Engineer: The target is an Lrp/AsnC family transcriptional regulator from Falsirhodobacter, with this sequence: MICVFVQFRCAPGKTYEVADAIYDREVVSELYSTSGEWDLMAKVYIPEGSDVGHWLSERLFDIPHIQRTLTTMTFKAF

The starting design is a 93-residue minibinder: SKKNYPARFLLTDEDSDDFNPADFAEPESATLLKDGRLRLNFPGGEVEAFKKEFEKALAEKLKKPGKIESFKLGGYTWKVMRTENELFIKIRR

The two are predicted to dock like this:
Amino acid sequence: MICVFVQFRCAPGKTYEVADAIYDREVVSELYSTSGEWDLMAKVYIPEGSDVGHWLSERLFDIPHIQRTLTTMTFKAF
Amino acid sequence: SKKNYPARFLLTDEDSDDFNPADFAEPESATLLKDGRLRLNFPGGEVEAFKKEFEKALAEKLKKPGKIESFKLGGYTWKVMRTENELFIKIRR
């Protein structure tokens, strides 16, 4: 497994709708509401043999009202 | 237990200790191979390393925020620095 963070910017007024859709996909480990440029941050575990961008696109990025995403690699380090 | 810390990368042919956060970015793509290698694609080329070996090296080296540490792994020289909650990773052949 590889752990990534995915940040989402949602259409105005749509953050709760997007969050509910993300939860219903049952693919994120944790989901947080955030302030600033990004509205939501998810912690996602991706299995071996997978391209990270493709795996996420197939499972999350078709949800309506997502305007932008940022995927950040993580490591267990300290 | 260790936590997962976000990382940004710079693939470079320069040997420098400059760690300007604006120079670091996400790879263009990433794949975790079934044998445990992490494959990262950058505009300057493809990099592979065993994820577990890389995480072990980080855990051994990154004791103090702001300190630059260096090690060789998978045919690359890695220069790494951490903040309280982020990793910055330079990769050089």

How does it sit on the target?

Analyst: The structures and binding effects here all come from structure prediction, so they are plausible estimates rather than measurements. On the binder's first strand, Y5 and A7 form backbone hydrogen bonds with target F75 and M73. On its second, A30 bonds likewise with target V52, and L32 with target G49 and S50. Binder A7, F9, L38, F54, L58, L87 and I89 gather around target F75.

Engineer: What does P6→A, in the binder's first strand, do?

Analyst: Predicted affinity falls sharply. The proline rests against target F5, and with alanine the binder cannot be placed reliably. The ring may supply both nonpolar surface and a useful backbone restraint.

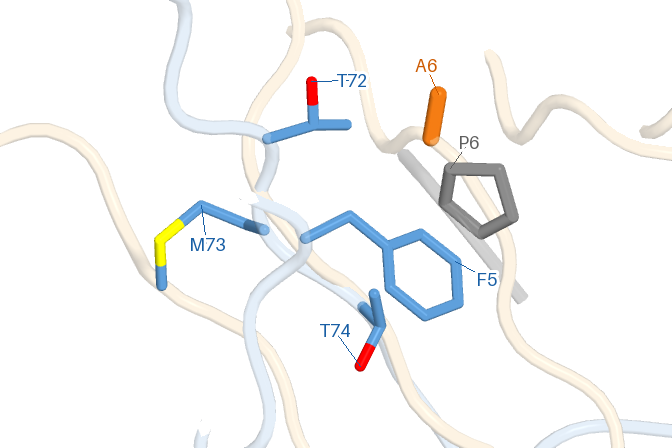
P6→A is overlaid on the earlier pose, with the old side chain gray, the new one orange, and target F5, T72, M73 and T74 blue. Only one of the repeated predictions is pictured each time, with dashes for its possible hydrogen bonds; the text follows the consensus of the predictions, so the two can differ.

Engineer: And E26→S, in a binder loop?

Analyst: That mutant is predicted to bind far more weakly. The glutamate lies against target T71 and T72 and hydrogen-bonds to the backbone of target M73. Serine is probably too short to reach, though no dependable pose emerges to show it.

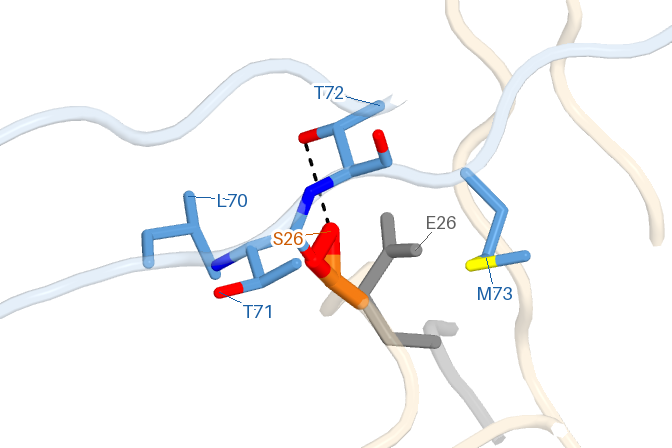
E26→S is shown beside target L70, T71, T72 and M73.

Engineer: How about F54→Y, in the binder's first helix?

Analyst: The calculation strongly disfavors it, so the starting design remains the incumbent, the best so far. Binder F54 touches target F75, whereas the mutant's placement is uncertain. Tyrosine adds only a hydroxyl, which may be costly to bury in such nonpolar surroundings.

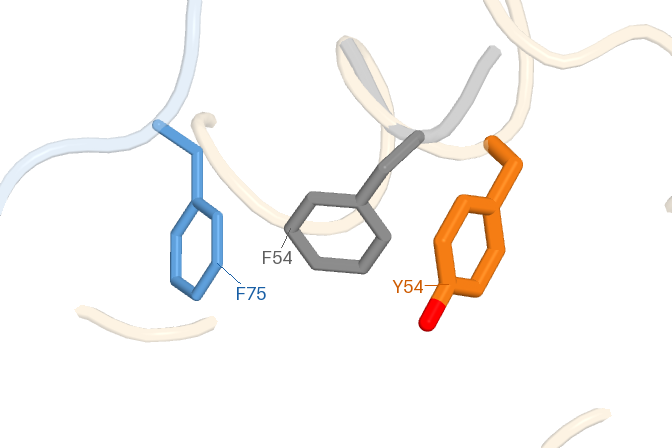
F54→Y appears with target F75.

Engineer: What happens with A49→F, in the binder's fourth strand?

Analyst: Predicted affinity rises, and this mutant becomes the incumbent. Alanine makes no consistent contact, but phenylalanine reaches target F75, plausibly enclosing that ring more fully. Binder N4 also gains a hydrogen bond to target T74.

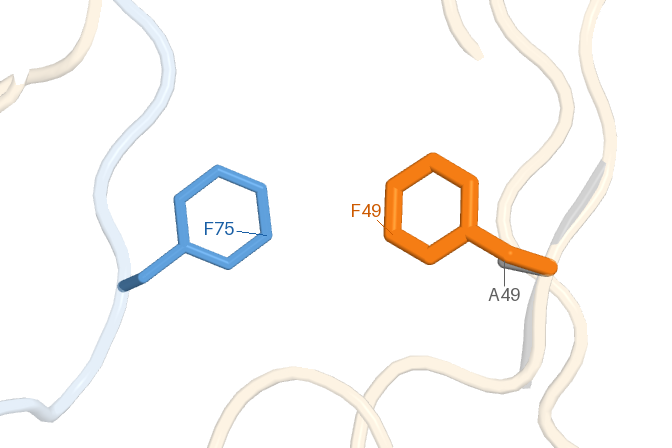
A49→F is drawn with target F75.

Engineer: With F49 carried forward, what about A7→F in the binder's first strand?

Analyst: It is predicted to impair binding severely. The alanine pairs with the backbone of target M73 and tucks against target F75. With phenylalanine there is no convincing bound arrangement, which suggests too little room for a ring.

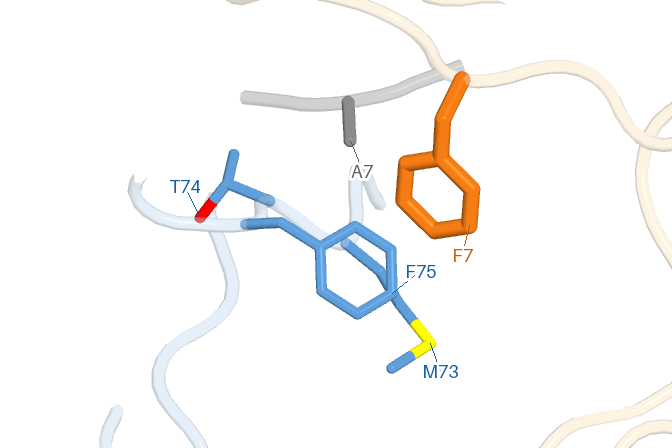
A7→F is shown near target M73, T74 and F75.

Engineer: Suppose the binder takes A30→I and L32→V in its second strand, plus L58→A in its first helix.

Analyst: The combination underperforms badly in silico. I30 keeps the alanine's contacts with target V52 and M73. V32 trades target M1 for I46 and adds a backbone bond to target S50, while A58 loses the leucine's contact with target A77. Elsewhere, binder K3 gains a backbone bond to target A77, and binder N4 loses its packing on target C3 and its bond to T74. Shortening the leucines may loosen the fit, but no single replacement can be blamed.

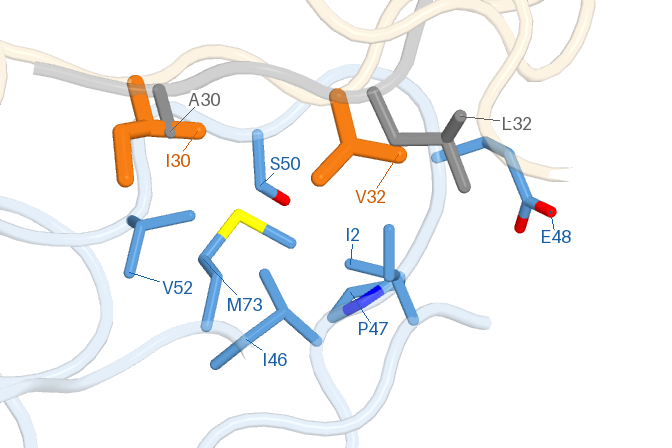
L32→V and A30→I appear among target I2, I46, E48, S50, V52 and M73.

Engineer: How does the binder fare with A7→E?

Analyst: Predicted affinity falls steeply, and the alanine's fit against target M73 and F75 gives way to an unresolved pose. Glutamate is chemically unlike phenylalanine, so their shared problem may be size, with buried charge a possible extra cost.

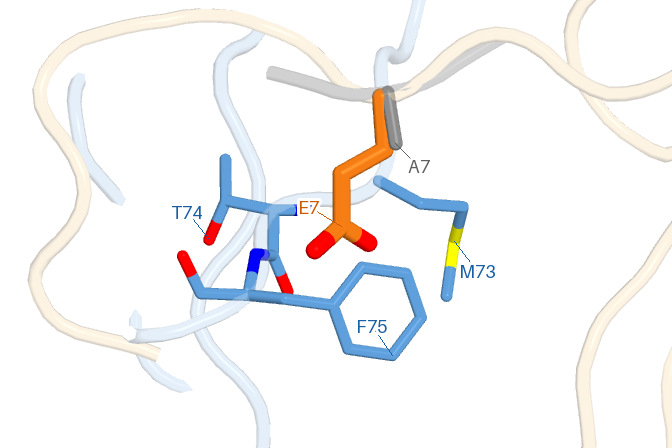
A7→E is overlaid on the earlier pose beside target M73, T74 and F75.

Engineer: What about N4→L, early in the binder's first strand?

Analyst: Predicted affinity is about unchanged, and the incumbent stays. Leucine touches target C3, T74 and K76 as asparagine does, but its side chain cannot hydrogen-bond to T74. Other shifts, including a backbone bond from binder K3 to target A77, may compensate.

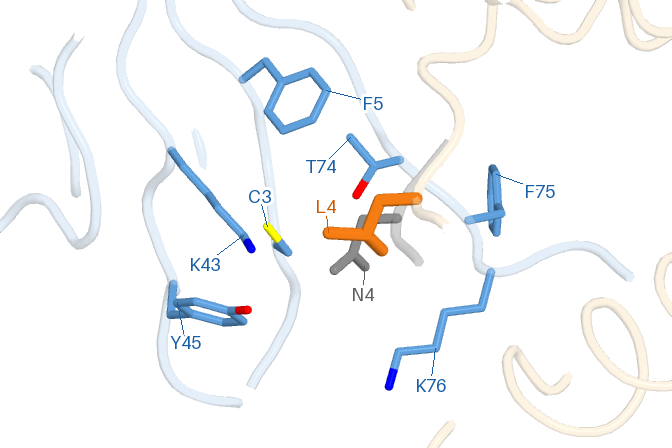
N4→L is drawn with target C3, F5, T74, K76 and their neighbors.

Engineer: And T31→S, in the binder's second strand?

Analyst: This mutant is predicted to bind more tightly and takes over as the incumbent. Threonine rests against target S50 and D51, whereas serine hydrogen-bonds to D51. Binder L32 also gains a backbone bond to target S50, although binder N4 loses its bond to target T74. Dropping the methyl may let the hydroxyl and its strand settle into better bonding geometry.

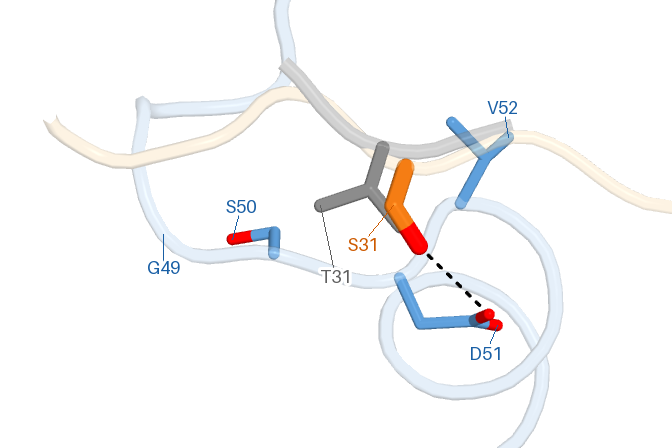
T31→S is shown alongside target G49, S50, D51 and V52.

Engineer: On the binder carrying S31 and F49, what does N4→F do?

Analyst: It is disfavored by the calculation. The ring keeps the asparagine's contacts with target C3 and K76 and adds target K43, Y45 and T74. These contacts do not explain the decline, and touching more of the target evidently guarantees nothing.

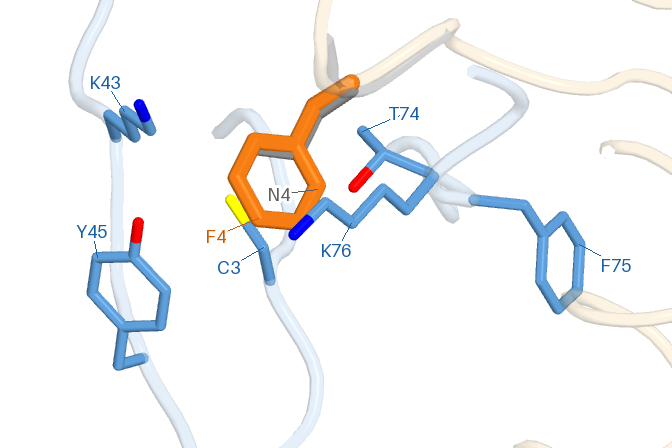
N4→F appears among target C3, K43, Y45, T74, F75 and K76.

Engineer: What comes of P6→T in the binder?

Analyst: It is predicted to bind more weakly. Threonine still meets target F5 and also reaches T72, while binder N4 loses target C3. Since alanine also does poorly here, proline's shape or rigidity probably matters.

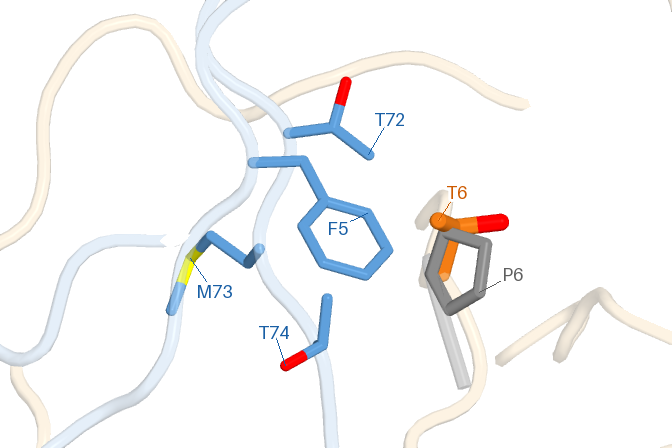
P6→T is drawn beside target F5, T72, M73 and T74.

Engineer: And next door on the binder, Y5→F?

Analyst: It performs about the same in silico and is not kept. The backbone bond to target F75 and the contact with target A77 persist, and the ring also touches target F78. The tyrosine hydroxyl seems dispensable.

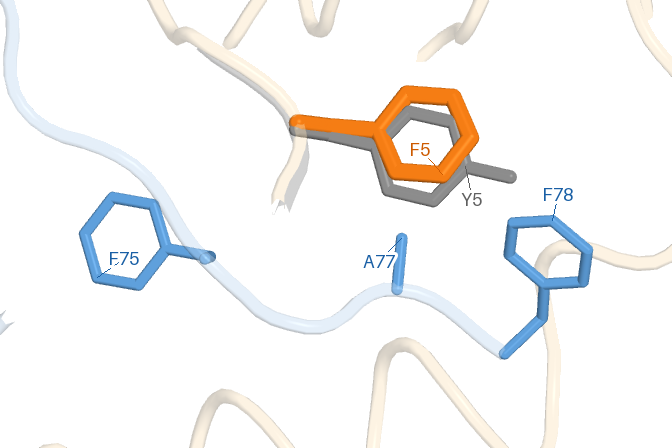
Y5→F is shown with target F75, A77 and F78.

Engineer: Consider K2→A near the binder's N-terminus, E55→Q in its first helix and M81→K in its sixth strand.

Analyst: Together they are predicted to improve binding, and all three pass into the incumbent. A2 rests on target F78, which the lysine only grazes. Q55 keeps the glutamate's packing and hydrogen bond with target K76 but loses target F75. Binder position 81 has no lasting contact before or after. Along the binder's first strand, K3 gains a backbone bond to target A77, N4 meets target F5 and P6 meets target T72, while some contacts lapse, including binder F49 with target F75. A better-seated strand may explain the gain, but the credit cannot be divided among the replacements.

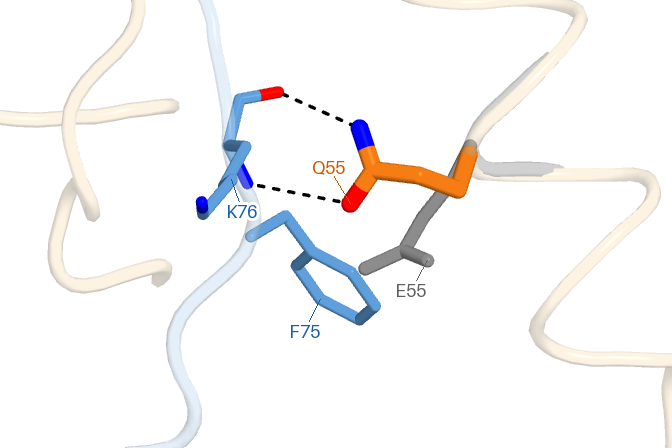
E55→Q appears next to target F75 and K76.

Engineer: From there, what about L32→F, F54→W and L58→A in the binder?

Analyst: Predicted affinity falls a long way, and no trustworthy complex emerges. In the incumbent, L32 lies against target M1, I2 and E48, while F54 and L58 touch target F75. Larger rings could crowd these patches and alanine could leave a gap. L58→A is common to both disfavored triple mutants, but its own effect is not isolated.

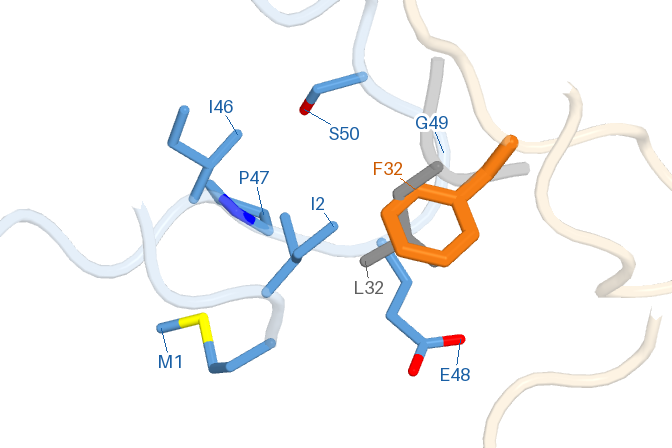
L32→F is drawn among target M1, I2 and I46 through S50.

Engineer: How does L38→I, in the binder's third strand, compare?

Analyst: The calculation has no clear preference, so leucine stays. Isoleucine keeps target I2 and F75 but loses M73, and binder F49 regains target F75. A nonpolar side chain of equal size appears to serve about as well.

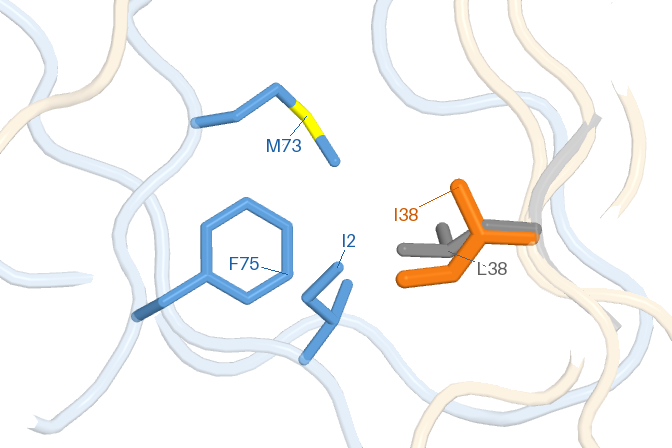
L38→I is shown with target I2, M73 and F75.

Engineer: What does A7→K do to the binder?

Analyst: It is predicted to impair binding greatly. Where alanine sits against target M73 and F75, lysine leaves the binder without a credible placement. Aromatic, acidic and basic replacements now agree, pointing to limited space as the likely cause.

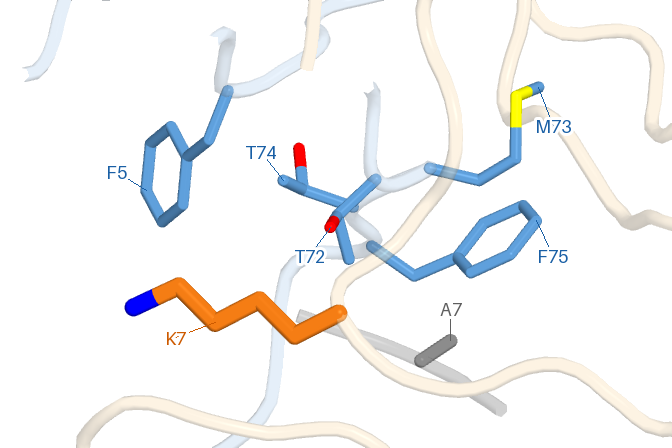
A7→K is overlaid on the earlier pose near target F5 and T72 through F75.

Engineer: And K34→N, in a binder loop?

Analyst: Predicted affinity holds roughly level, and the incumbent stands. Lysine touches target G49, while asparagine only brushes target E48 and G49. Neither that contact nor the positive charge seems to contribute much.

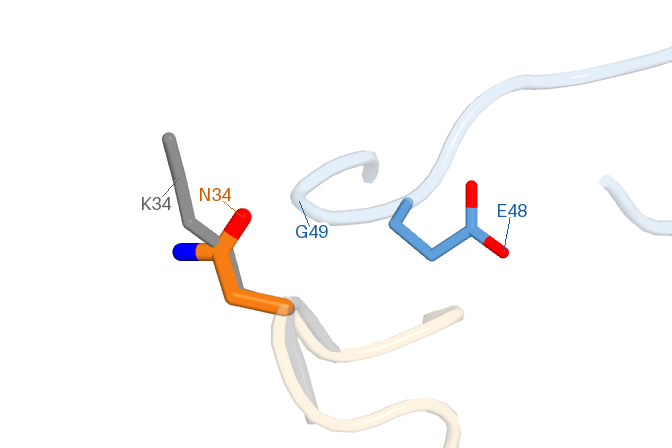
K34→N appears beside target E48 and G49.

Engineer: What about Y5→I in the binder?

Analyst: It roughly ties with the incumbent in silico and is not adopted. Isoleucine preserves the backbone bond to target F75 and the contact with target A77. Together with the phenylalanine result, this suggests that strand pairing matters more here than an aromatic ring.

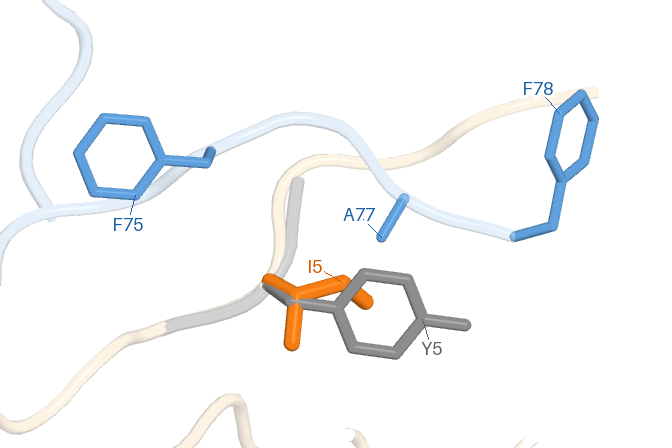
Y5→I is drawn with target F75, A77 and F78.

Engineer: How does N4→L fare on the present incumbent?

Analyst: Again, predicted binding hardly changes, so asparagine remains. Leucine keeps target C3 and F5 and spreads over target K43, T74, F75 and K76, but gives up the hydrogen bond to T74. The added packing may just offset that loss.

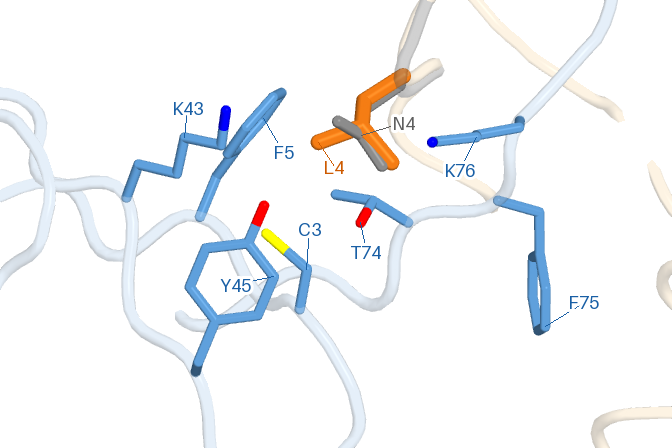
N4→L is shown among target C3, F5, K43, Y45 and T74 through K76.

Engineer: Which design is best overall?

Analyst: The one carrying K2→A, T31→S, A49→F, E55→Q and M81→K. It is predicted to bind far more tightly than the start, and its interface is modelled with confidence.

Its sequence is: SAKNYPARFLLTDEDSDDFNPADFAEPESASLLKDGRLRLNFPGGEVEFFKKEFQKALAEKLKKPGKIESFKLGGYTWKVKRTENELFIKIRR

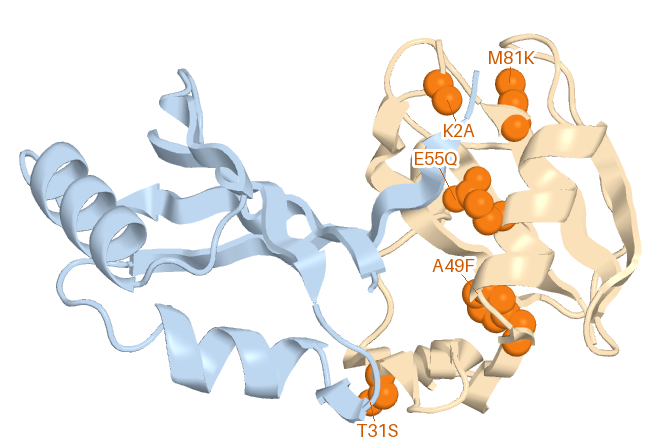
The final complex shows the target in pale blue and the binder in pale orange, with side chains that differ from the start as orange spheres.

Engineer: So what does this target want from a binder?

Analyst: The predictions favor backbone pairing along two stretches: binder K3, Y5 and A7 with target A77, F75 and M73, and binder A30 and L32 with target V52, G49 and S50. Within those binder strands they prefer proline at 6, a small alanine at 7, and serine at 31 to hydrogen-bond with target D51.

They also favor a nonpolar enclosure for target F75, built from binder F9, L38, F54, L58, L87 and I89. Phenylalanine is preferred to alanine at binder position 49, although its contact comes and goes. Binder A2, Q55 and K81 are supported only as a set. There is latitude for leucine at binder position 4, phenylalanine or isoleucine at 5, isoleucine at 38 and asparagine at 34.

In the binder, the predictions argue against larger side chains at 7, losing the proline at 6, shortening E26 to serine, adding a hydroxyl to F54, and phenylalanine at 4. They also disfavor both combinations that reshape L32 while trimming L58 to alanine.